Interviewer: The target is an HPt domain-containing protein from Bacteria candidate phyla: MNDQALVLDMKDLLRNAGDDRELLDELADTFVEEVPGWIGRLRAAVSSGDTGETFSVAHSLNGAVAFFKAAAVQRAAAELEAMGLAARLDGAPERLDRLEAHLRELVEVLRAAPWRR

The starting antibody Fv, numbered sequentially along each chain, is: VH: EVQLQESGPSLVKPSQTLSLTCSVTGDSVTSNDWSWIRKFPGNKLEYMGYIFPKGRTLYHPSLKSRISITRDTSKNQYYLQLNSVTTEDTATYYCASHAGDVWGAGTTVTVSS VL: DIVLTQSPATLSVTPGDSVSLSCRASQSVDNNLHWYQQKSHESPRLLIKYASQLESGIPSRFSGSGSGTDFTLSINSVETEDFGMYFCQQYDFHPSTFGGGTKLEIK

The two are predicted to dock like this:
């Protein structure tokens, strides 16, 4: 099931960046820059059965997205992380497709965020 | 495997600056968010602040006027500088990844005349 | 700052007992609540992230539950290596804060 709309609490995010708009911009830009690399590494790892790399990348992604409190991305990343930890990747390609879709939504929201004006 | 190791003085006099080094191996100091955390006598933990991959920092508000976290990419190290210390800064200082999955062994610093 | 209140302060148990440790936040931190173990002469070790996600290398006898303001760390069948301090941490709000800890000790 999909979430109807990704909503970020922008005032909360700015407060959590110490009211430092430039820091919040840097965090958002850094995250957006990393997304293609995370997806590429995850796809390569899943297709080759590399459970350690699947865990490692999903773990890093889960930590990085936590700042933005994007629950759908966090849940999808945690599923892949758990699969890598358990060394069982059955269904991982489908889980990765879902994660990528949530990441695209988050990237669009971050690029359009009001504080970046 | 990522490893963190703190180094620095074990004794600092009041009003001086506490300076600690965290040596990072198995990862680049620019590839993660790195933090400093301290544990006071009595087991109270305090998250002091951290440095992001592009060099910006975020500090605990109570420390903001006297804390500095910096890094040296050529040495793969990041640093804590805490100015104007008092005996209340006596603690074990840890470097750690932001997510808390990797910690150094800790270094105990006593502030005493 | 978000205050995390851990209870009990000390919990004395026999190996094999199952126990629950409480962490209560002064306001909602959603699921952004994490649990650490610190044994004597060791650095903290992450056990549970985001309230319920087991960290790599942590035995399955550890589990976490809760959301919002009330969180629980559960240990099924405590083993001798489990004695030590347990801390909760939130980083839903800056500054990130820790609870005061629960000491798990042998009865």
């Amino acid at each position: 099931m999909n979430d109807q709309a990704l909503v970020l609490d922008m005032k909360d995010l700015l407060r959590n960046a110490g009211d430092d708009r430039e820091l919040l911009d840097e965090l958002a830009d850094t995250f957006v820059e990393e997304v293609p690399g995370w997806i590429g590494r995850l796809r390569a790892a899943v297709s080759s059965g590399d459970t350690g790399e699947t865990f490692s990348v999903a773990h890093s992604l889960n930590g990085a997205v936590a700042f933005f409190k994007a629950a759908a991305v966090q849940r999808a990343a945690a599923e892949l992380e758990a699969m890598g930890l358990a060394a069982r990747l059955d269904g991982a390609p489908e889980r990765l497709d879902r994660l990528e879709a949530h990441l695209r939504e988050l990237v669009e929201v971050l690029r359009a965020a009001p504080w970046r004006r | 495997e990522v490893q963190l190791q703190e180094s620095g003085p074990s004794l600092v006099k009041p009003s001086q600056t506490l300076s600690l080094t965290c040596s990072v191996t198995g990862d680049s100091v620019t590839s993660n968010d790195w933090s400093w955390i301290r544990k006071f006598p009595g087991n109270k933990l305090e998250y002091m602040g951290y440095i992001f991959p592009k060099g910006r920092t975020l500090y605990h508000p109570s420390l903001k006027s006297r804390i500095s976290i910096t890094r040296d990419t050529s040495k793969n190290q990041y640093y804590l500088q805490l100015n104007s210390v008092t005996t209340e800064d006596t603690a074990t200082y840890y470097c750690a990844s932001h997510a808390g999955d990797v910690w150094g062994a800790g270094t105990t610093v006593t502030v005493s005349s | 700052d978000i205050v995390l209140t851990q209870s009990p302060a000390t919990l004395s148990v026999t190996p094999g007992d199952s126990v629950s440790l409480s962490c209560r936040a002064s306001q909602s931190v959603d699921n952004n609540l994490h649990w650490y173990q610190q044994k004597s002469h060791e650095s903290p070790r992450l056990l549970i992230k985001y309230a319920s996600q087991l960290e790599s290398g942590i035995p399955s006898r550890f589990s976490g539950s809760g959301s919002g303001t009330d969180f629980t760390l559960s240990i099924n069948s405590v083993e001798t290596e489990d004695f030590g301090m347990y801390f909760c941490q939130q980083y839903d709000f800056h500054p990130s804060t820790f609870g005061g800890g629960t000491k798990l000790e042998i009865k």

Designer: Every structure and binding outcome here is a computed prediction, not a measurement.

Interviewer: True or false: the VH His98→Phe mutant binds less tightly than the starting design.

Designer: False; predicted binding is roughly equal. This CDR-H3 histidine has no lasting contact with the target, and phenylalanine only grazes the target's Gly63. VL Tyr50 also comes to rest against the target's Gln74, to little apparent effect. The starting sequence remains the working design.

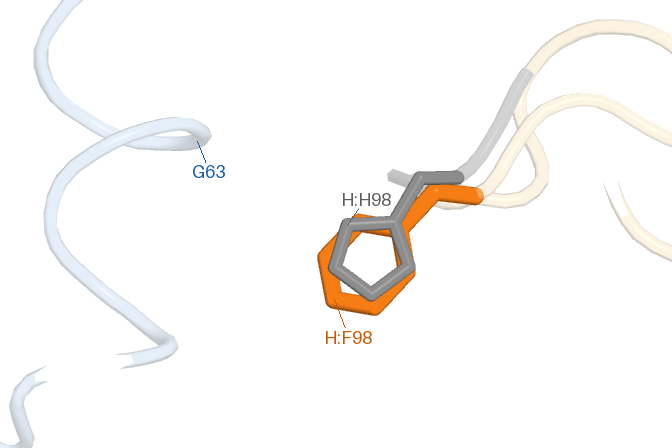
VH His98→Phe near target Gly63, with the old side chain gray, the new one orange and the target blue. Only one of the repeated predictions is pictured each time, with dashes for its possible hydrogen bonds; some don't hold up in repeat predictions, and the text doesn't count them.

Interviewer: Is binding preserved, improved or reduced following VL Leu54→Gln + Asp92→Asn?

Designer: Improved, in the prediction, and this becomes the working design. In CDR-L2, Gln54 gives up leucine's faint touch on the target's Leu85. In CDR-L3, neutral Asn92 keeps the backbone hydrogen bonds to the target's Asn16 and Lys69, but loses aspartate's salt bridge and packing with that lysine.

Elsewhere, VL Tyr50 gains packing on the target's Gln74, while VL Lys49 and Phe93 stop packing against its His59 and Arg15, respectively. The salt bridge seems dispensable, but neither mutation can take the credit alone.

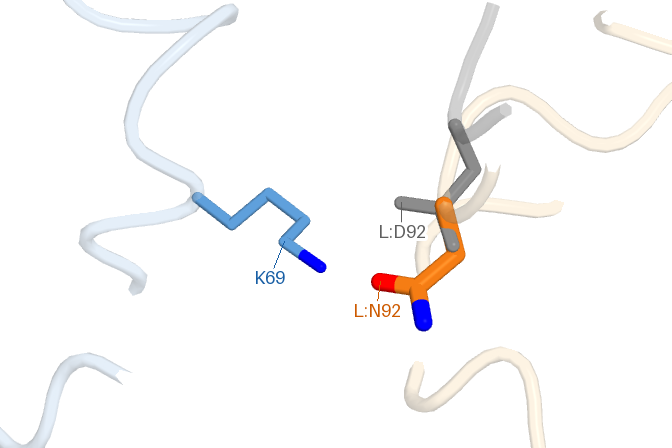
VL Asp92→Asn beside target Lys69.

Interviewer: Up, down or flat: how does VL His94→Tyr affect binding?

Designer: Sharply down, as modelled. His94, in CDR-L3, lies against the target's Asn16 and makes a backbone hydrogen bond with it. With tyrosine, no reliable binding arrangement emerges. The site may need histidine's particular size and polarity, so His94 stays.

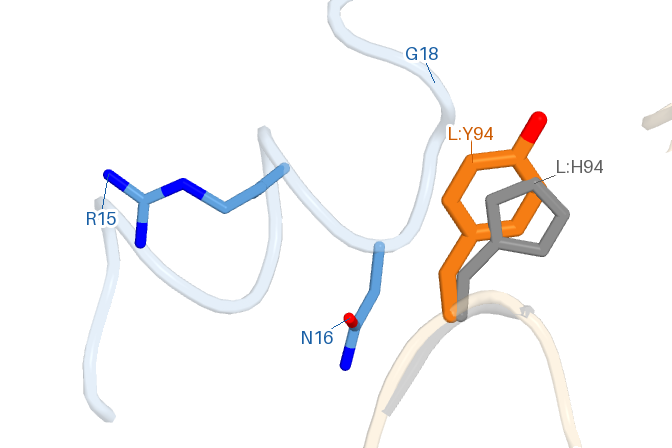
VL His94→Tyr overlaid on the earlier design's pose, with target Arg15, Asn16 and Gly18.

Interviewer: Does VH Arg56→Leu tend to improve or spoil binding?

Designer: It is predicted to spoil it badly. This CDR-H2 arginine lies along the target's helical Glu22, Leu23 and Glu26, forming salt bridges with both glutamates. Leucine offers a nonpolar surface but no charge to pair with them, which probably explains why the mutant cannot be placed with confidence. Arginine stays.

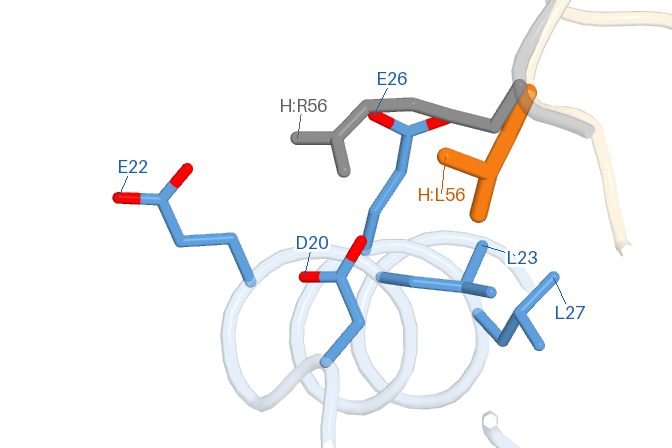
VH Arg56→Leu overlaid on the earlier design's pose, with target Glu22, Leu23 and Glu26.

Interviewer: True or false: VL Tyr50→Arg + Asn92→Phe weakens binding relative to the working design.

Designer: True; predicted binding is far weaker, with no dependable model of the complex. Tyr50, in CDR-L2, rests on the target's Gln74, and Asn92 makes those backbone hydrogen bonds to its Asn16 and Lys69. The added charge, the ring at a polar site, or both could be responsible. Both mutations are dropped.

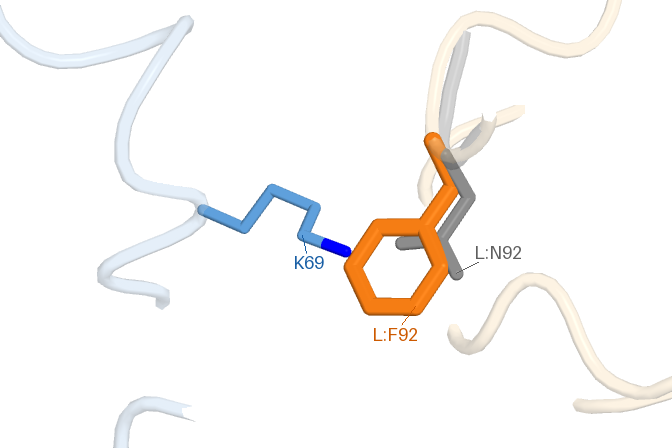
VL Asn92→Phe overlaid on the earlier design's pose, beside target Lys69.

Interviewer: Is binding preserved, improved or reduced with VH Tyr50→Val?

Designer: Predicted binding improves, giving a new working design. Neither residue at this CDR-H2 position holds a contact with the target, although VL Asn92 now packs against the target's Lys69. A smaller side chain may let the neighboring loops settle better, but the contacts do not establish that.

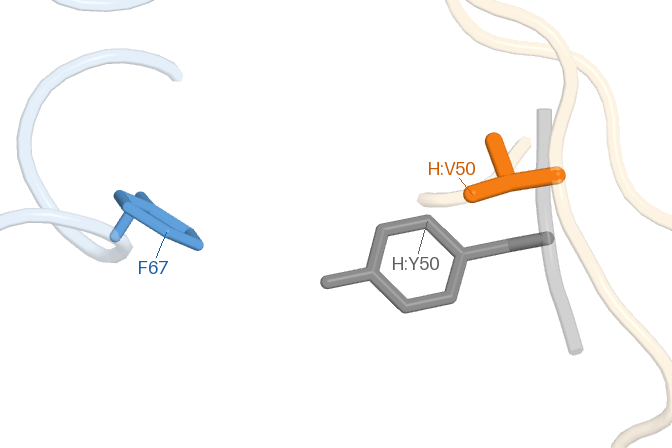
VH Tyr50→Val with target Phe67.

Interviewer: Up, down or flat for VH Phe52→Thr?

Designer: Far down, by the prediction. The CDR-H2 phenylalanine covers the target's Leu23 and Leu27, a hydrophobic patch on a helix. Threonine leaves that patch and hydrogen-bonds to the target's Glu26 instead.

VH Lys54 adds a backbone hydrogen bond to the same glutamate and VL Lys49 regains its packing on the target's His59, while VL Asn92 loses its packing on Lys69. The new polar contacts apparently cannot replace the ring, so Phe52 stays.

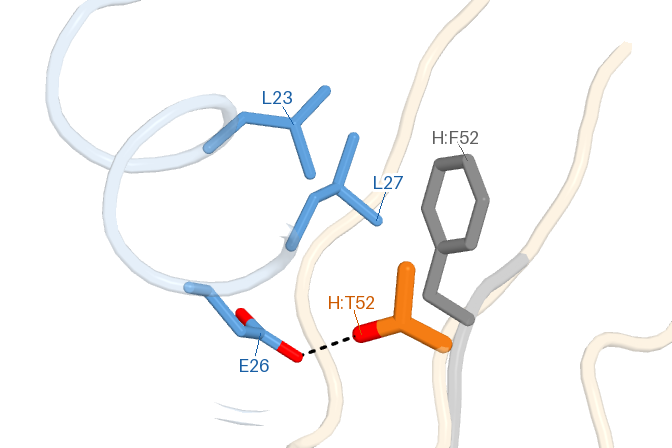
VH Phe52→Thr with target Leu23, Glu26 and Leu27.

Interviewer: Does VH Leu58→Arg help or harm binding?

Designer: It is expected to harm it greatly, and no convincing complex emerges. Leu58, also in CDR-H2, nestles against the target's Ala17 and Leu23. A long, charged side chain is probably hard to accommodate on that nonpolar surface, so leucine is kept.

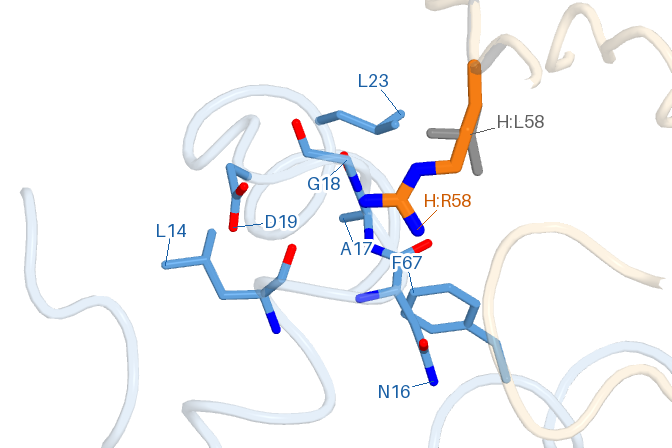
VH Leu58→Arg overlaid on the earlier design's pose, with target residues including Ala17 and Leu23.

Interviewer: True or false: the VL Tyr91→Ile mutant binds less tightly than the working design.

Designer: False; it is predicted to bind more tightly, and becomes the working design. Neither side chain at this CDR-L3 position has a persistent target contact, and VL Asn92 actually loses its packing on the target's Lys69. The contacts do not explain the gain, which may arise within the antibody.

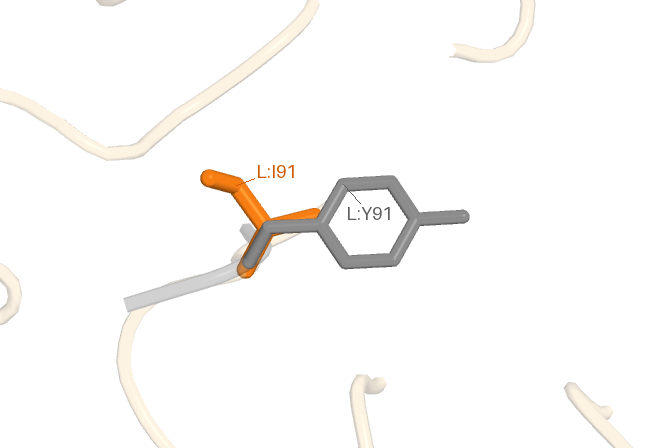
VL Tyr91→Ile, with no target residue close enough to draw.

Interviewer: Is binding preserved, improved or reduced after VL His94→Val?

Designer: Greatly reduced, as computed, so histidine stays. Valine keeps both the backbone hydrogen bond and the packing with the target's Asn16, leaving the loss unexplained by contacts. Since larger tyrosine and smaller valine both fare poorly, the imidazole ring itself seems to matter.

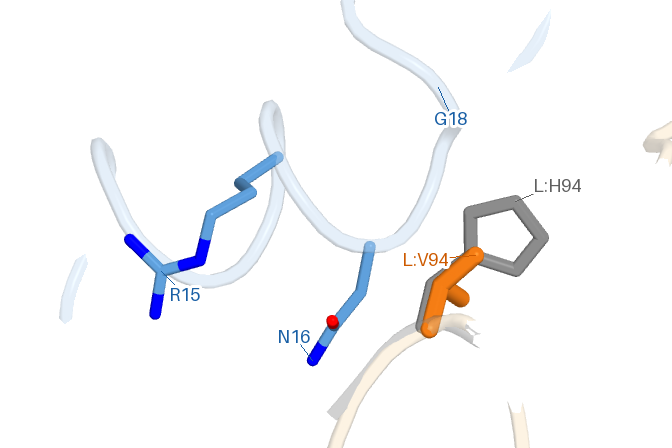
VL His94→Val with target Arg15, Asn16 and Gly18.

Interviewer: Up, down or flat for VH Lys54→Asp + Arg56→Gly?

Designer: Steeply down in the prediction, with no trustworthy placement on the target. Lys54, in CDR-H2, packs on the target's Glu26 and forms a salt bridge with its Glu33. Aspartate reverses that charge, while glycine removes Arg56's packing and both its salt bridges. Either could hurt against such an acidic helix, and neither is kept.

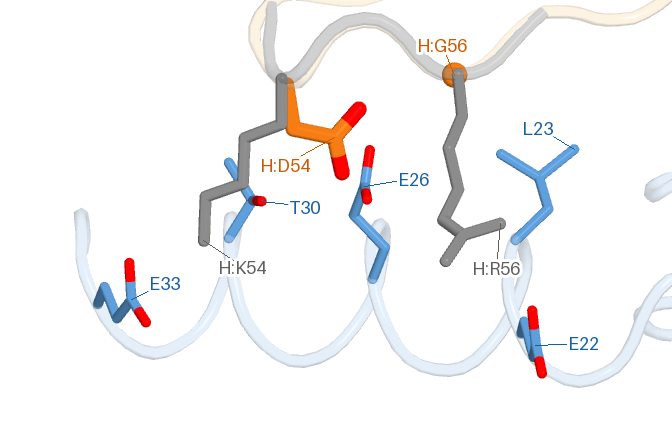
VH Lys54→Asp + Arg56→Gly overlaid on the earlier design's pose, with target Glu22, Glu26 and Glu33.

Interviewer: Does VH Ala99→Ser tend to improve or spoil binding?

Designer: It seems to do neither in the model. Both small CDR-H3 side chains lack a regular target contact, so the added hydroxyl has no evident partner there. The working design is unchanged.

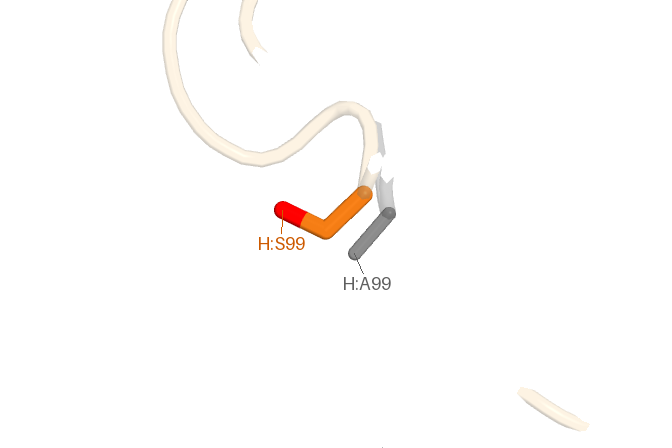
VH Ala99→Ser, with no target residue close enough to draw.

Interviewer: True or false: VH Phe52→Leu loosens binding.

Designer: True, and the predicted loss is large. Leucine still packs on the target's Leu23 and Leu27, and VH Arg56 even gains a salt bridge to its Asp20, so the contacts alone do not account for this. Taken with threonine, it suggests that the patch needs a broad aromatic ring, beyond simple hydrophobicity. Phe52 stays.

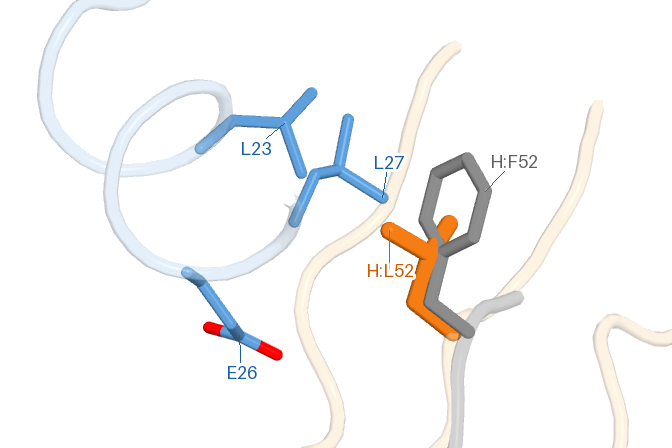
VH Phe52→Leu with target Leu23, Glu26 and Leu27.

Interviewer: Is binding preserved, improved or reduced by VL Tyr50→Gln?

Designer: Preserved, according to the prediction. In the current working design, tyrosine rests on the target's Ala66, whereas glutamine only brushes Ala66 and Gln74. This ring appears to contribute little, but with no gain the mutation is not adopted.

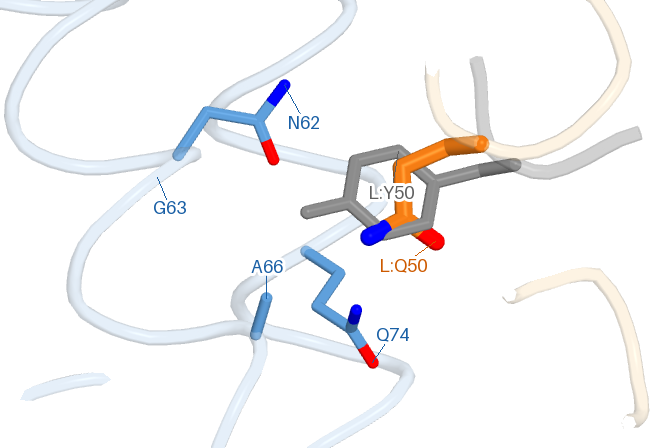
VL Tyr50→Gln with target Asn62, Gly63, Ala66 and Gln74.

Interviewer: Up, down or flat for VH Arg56→Gln + VL Ser56→Gly?

Designer: Predicted binding is far down, and the complex is too uncertain to read. Neutral glutamine cannot form arginine's salt bridges with the target's Glu22 and Glu26. Glycine removes the CDR-L2 side chain that leans on the target's Phe55. The earlier leucine mutant makes arginine's loss the likely cause, though serine's share is unknown. Both are set aside.

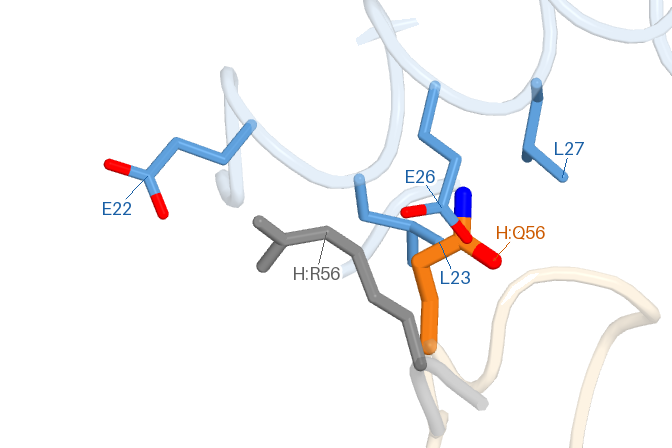
VH Arg56→Gln overlaid on the earlier design's pose, with target Glu22, Leu23, Glu26 and Leu27.

Interviewer: Does VL Gln53→Trp help or harm binding?

Designer: It harms predicted binding, so glutamine stays. This CDR-L2 residue hydrogen-bonds to the target's Asn62, and tryptophan trades that for packing on its Ala78. VL Glu55 also ends up near the target's Glu81. The lost bond and the repulsion between those acids plausibly outweigh the new packing.

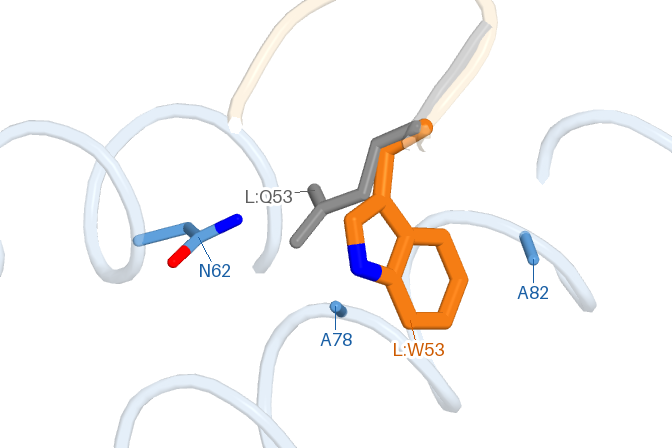
VL Gln53→Trp with target Asn62, Ala78 and Ala82.

Interviewer: True or false: VH Lys54→Arg weakens binding.

Designer: False; modelled binding is about equal. Arginine keeps the packing on the target's Glu26 and the salt bridge to Glu33, and adds a hydrogen bond to Thr30. Either positive side chain seems to serve, and lysine is retained.

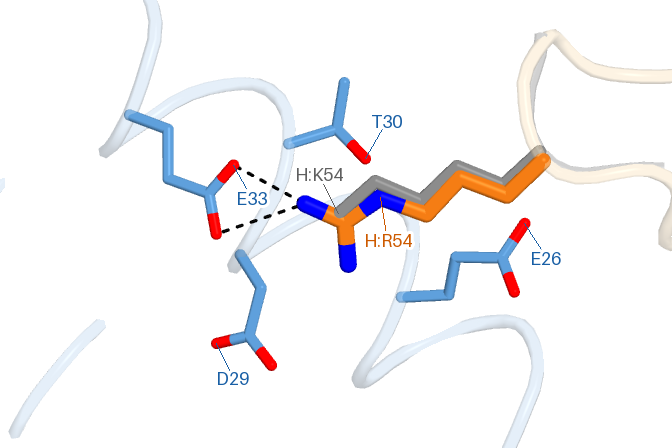
VH Lys54→Arg with target Glu26, Asp29, Thr30 and Glu33.

Interviewer: Which design is best overall?

Designer: The one carrying VH Tyr50→Val and VL Leu54→Gln + Tyr91→Ile + Asp92→Asn. It has a confidently modelled interface and far better predicted binding than the start.

Its sequence is: VH: EVQLQESGPSLVKPSQTLSLTCSVTGDSVTSNDWSWIRKFPGNKLEYMGVIFPKGRTLYHPSLKSRISITRDTSKNQYYLQLNSVTTEDTATYYCASHAGDVWGAGTTVTVSS VL: DIVLTQSPATLSVTPGDSVSLSCRASQSVDNNLHWYQQKSHESPRLLIKYASQQESGIPSRFSGSGSGTDFTLSINSVETEDFGMYFCQQINFHPSTFGGGTKLEIK

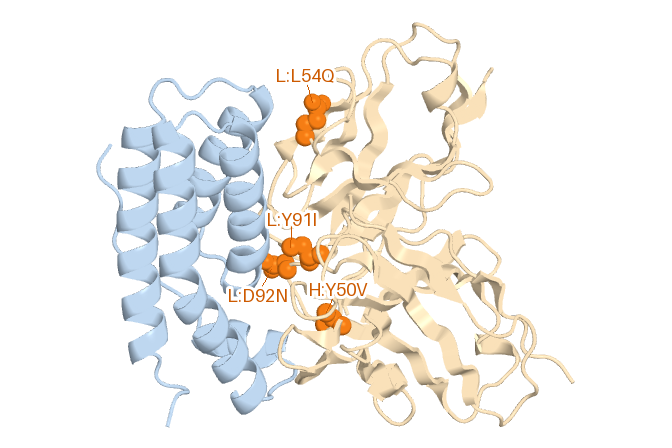
The final complex, with the target pale blue, the binder pale orange and side chains that differ from the start as orange spheres.

Interviewer: What does this target want from a binder?

Designer: The predictions favor a CDR-H2 that matches an acidic helix and its hydrophobic patch. That means positive charge at VH 54, facing the target's Glu33, and VH Arg56 against its Glu22 and Glu26. Beside them, aromatic VH Phe52 covers the target's Leu23 and Leu27, and nonpolar VH Leu58 meets its Ala17 and Leu23.

On the light chain, they favor VL His94 against the target's Asn16 and VL Gln53 hydrogen-bonded to its Asn62. VL Asn92 supplies backbone hydrogen bonds to the target's Asn16 and Lys69. VL Lys49 engages the target's His59 and Glu81, though its importance is untested. Away from direct contact, smaller aliphatic residues are preferred to tyrosine at VH 50 and VL 91.

The predictions argue against removing VH Arg56's charge, shrinking VH Phe52, charging VH 58, replacing VL His94, or trading VL Gln53's hydrogen bond for bulk.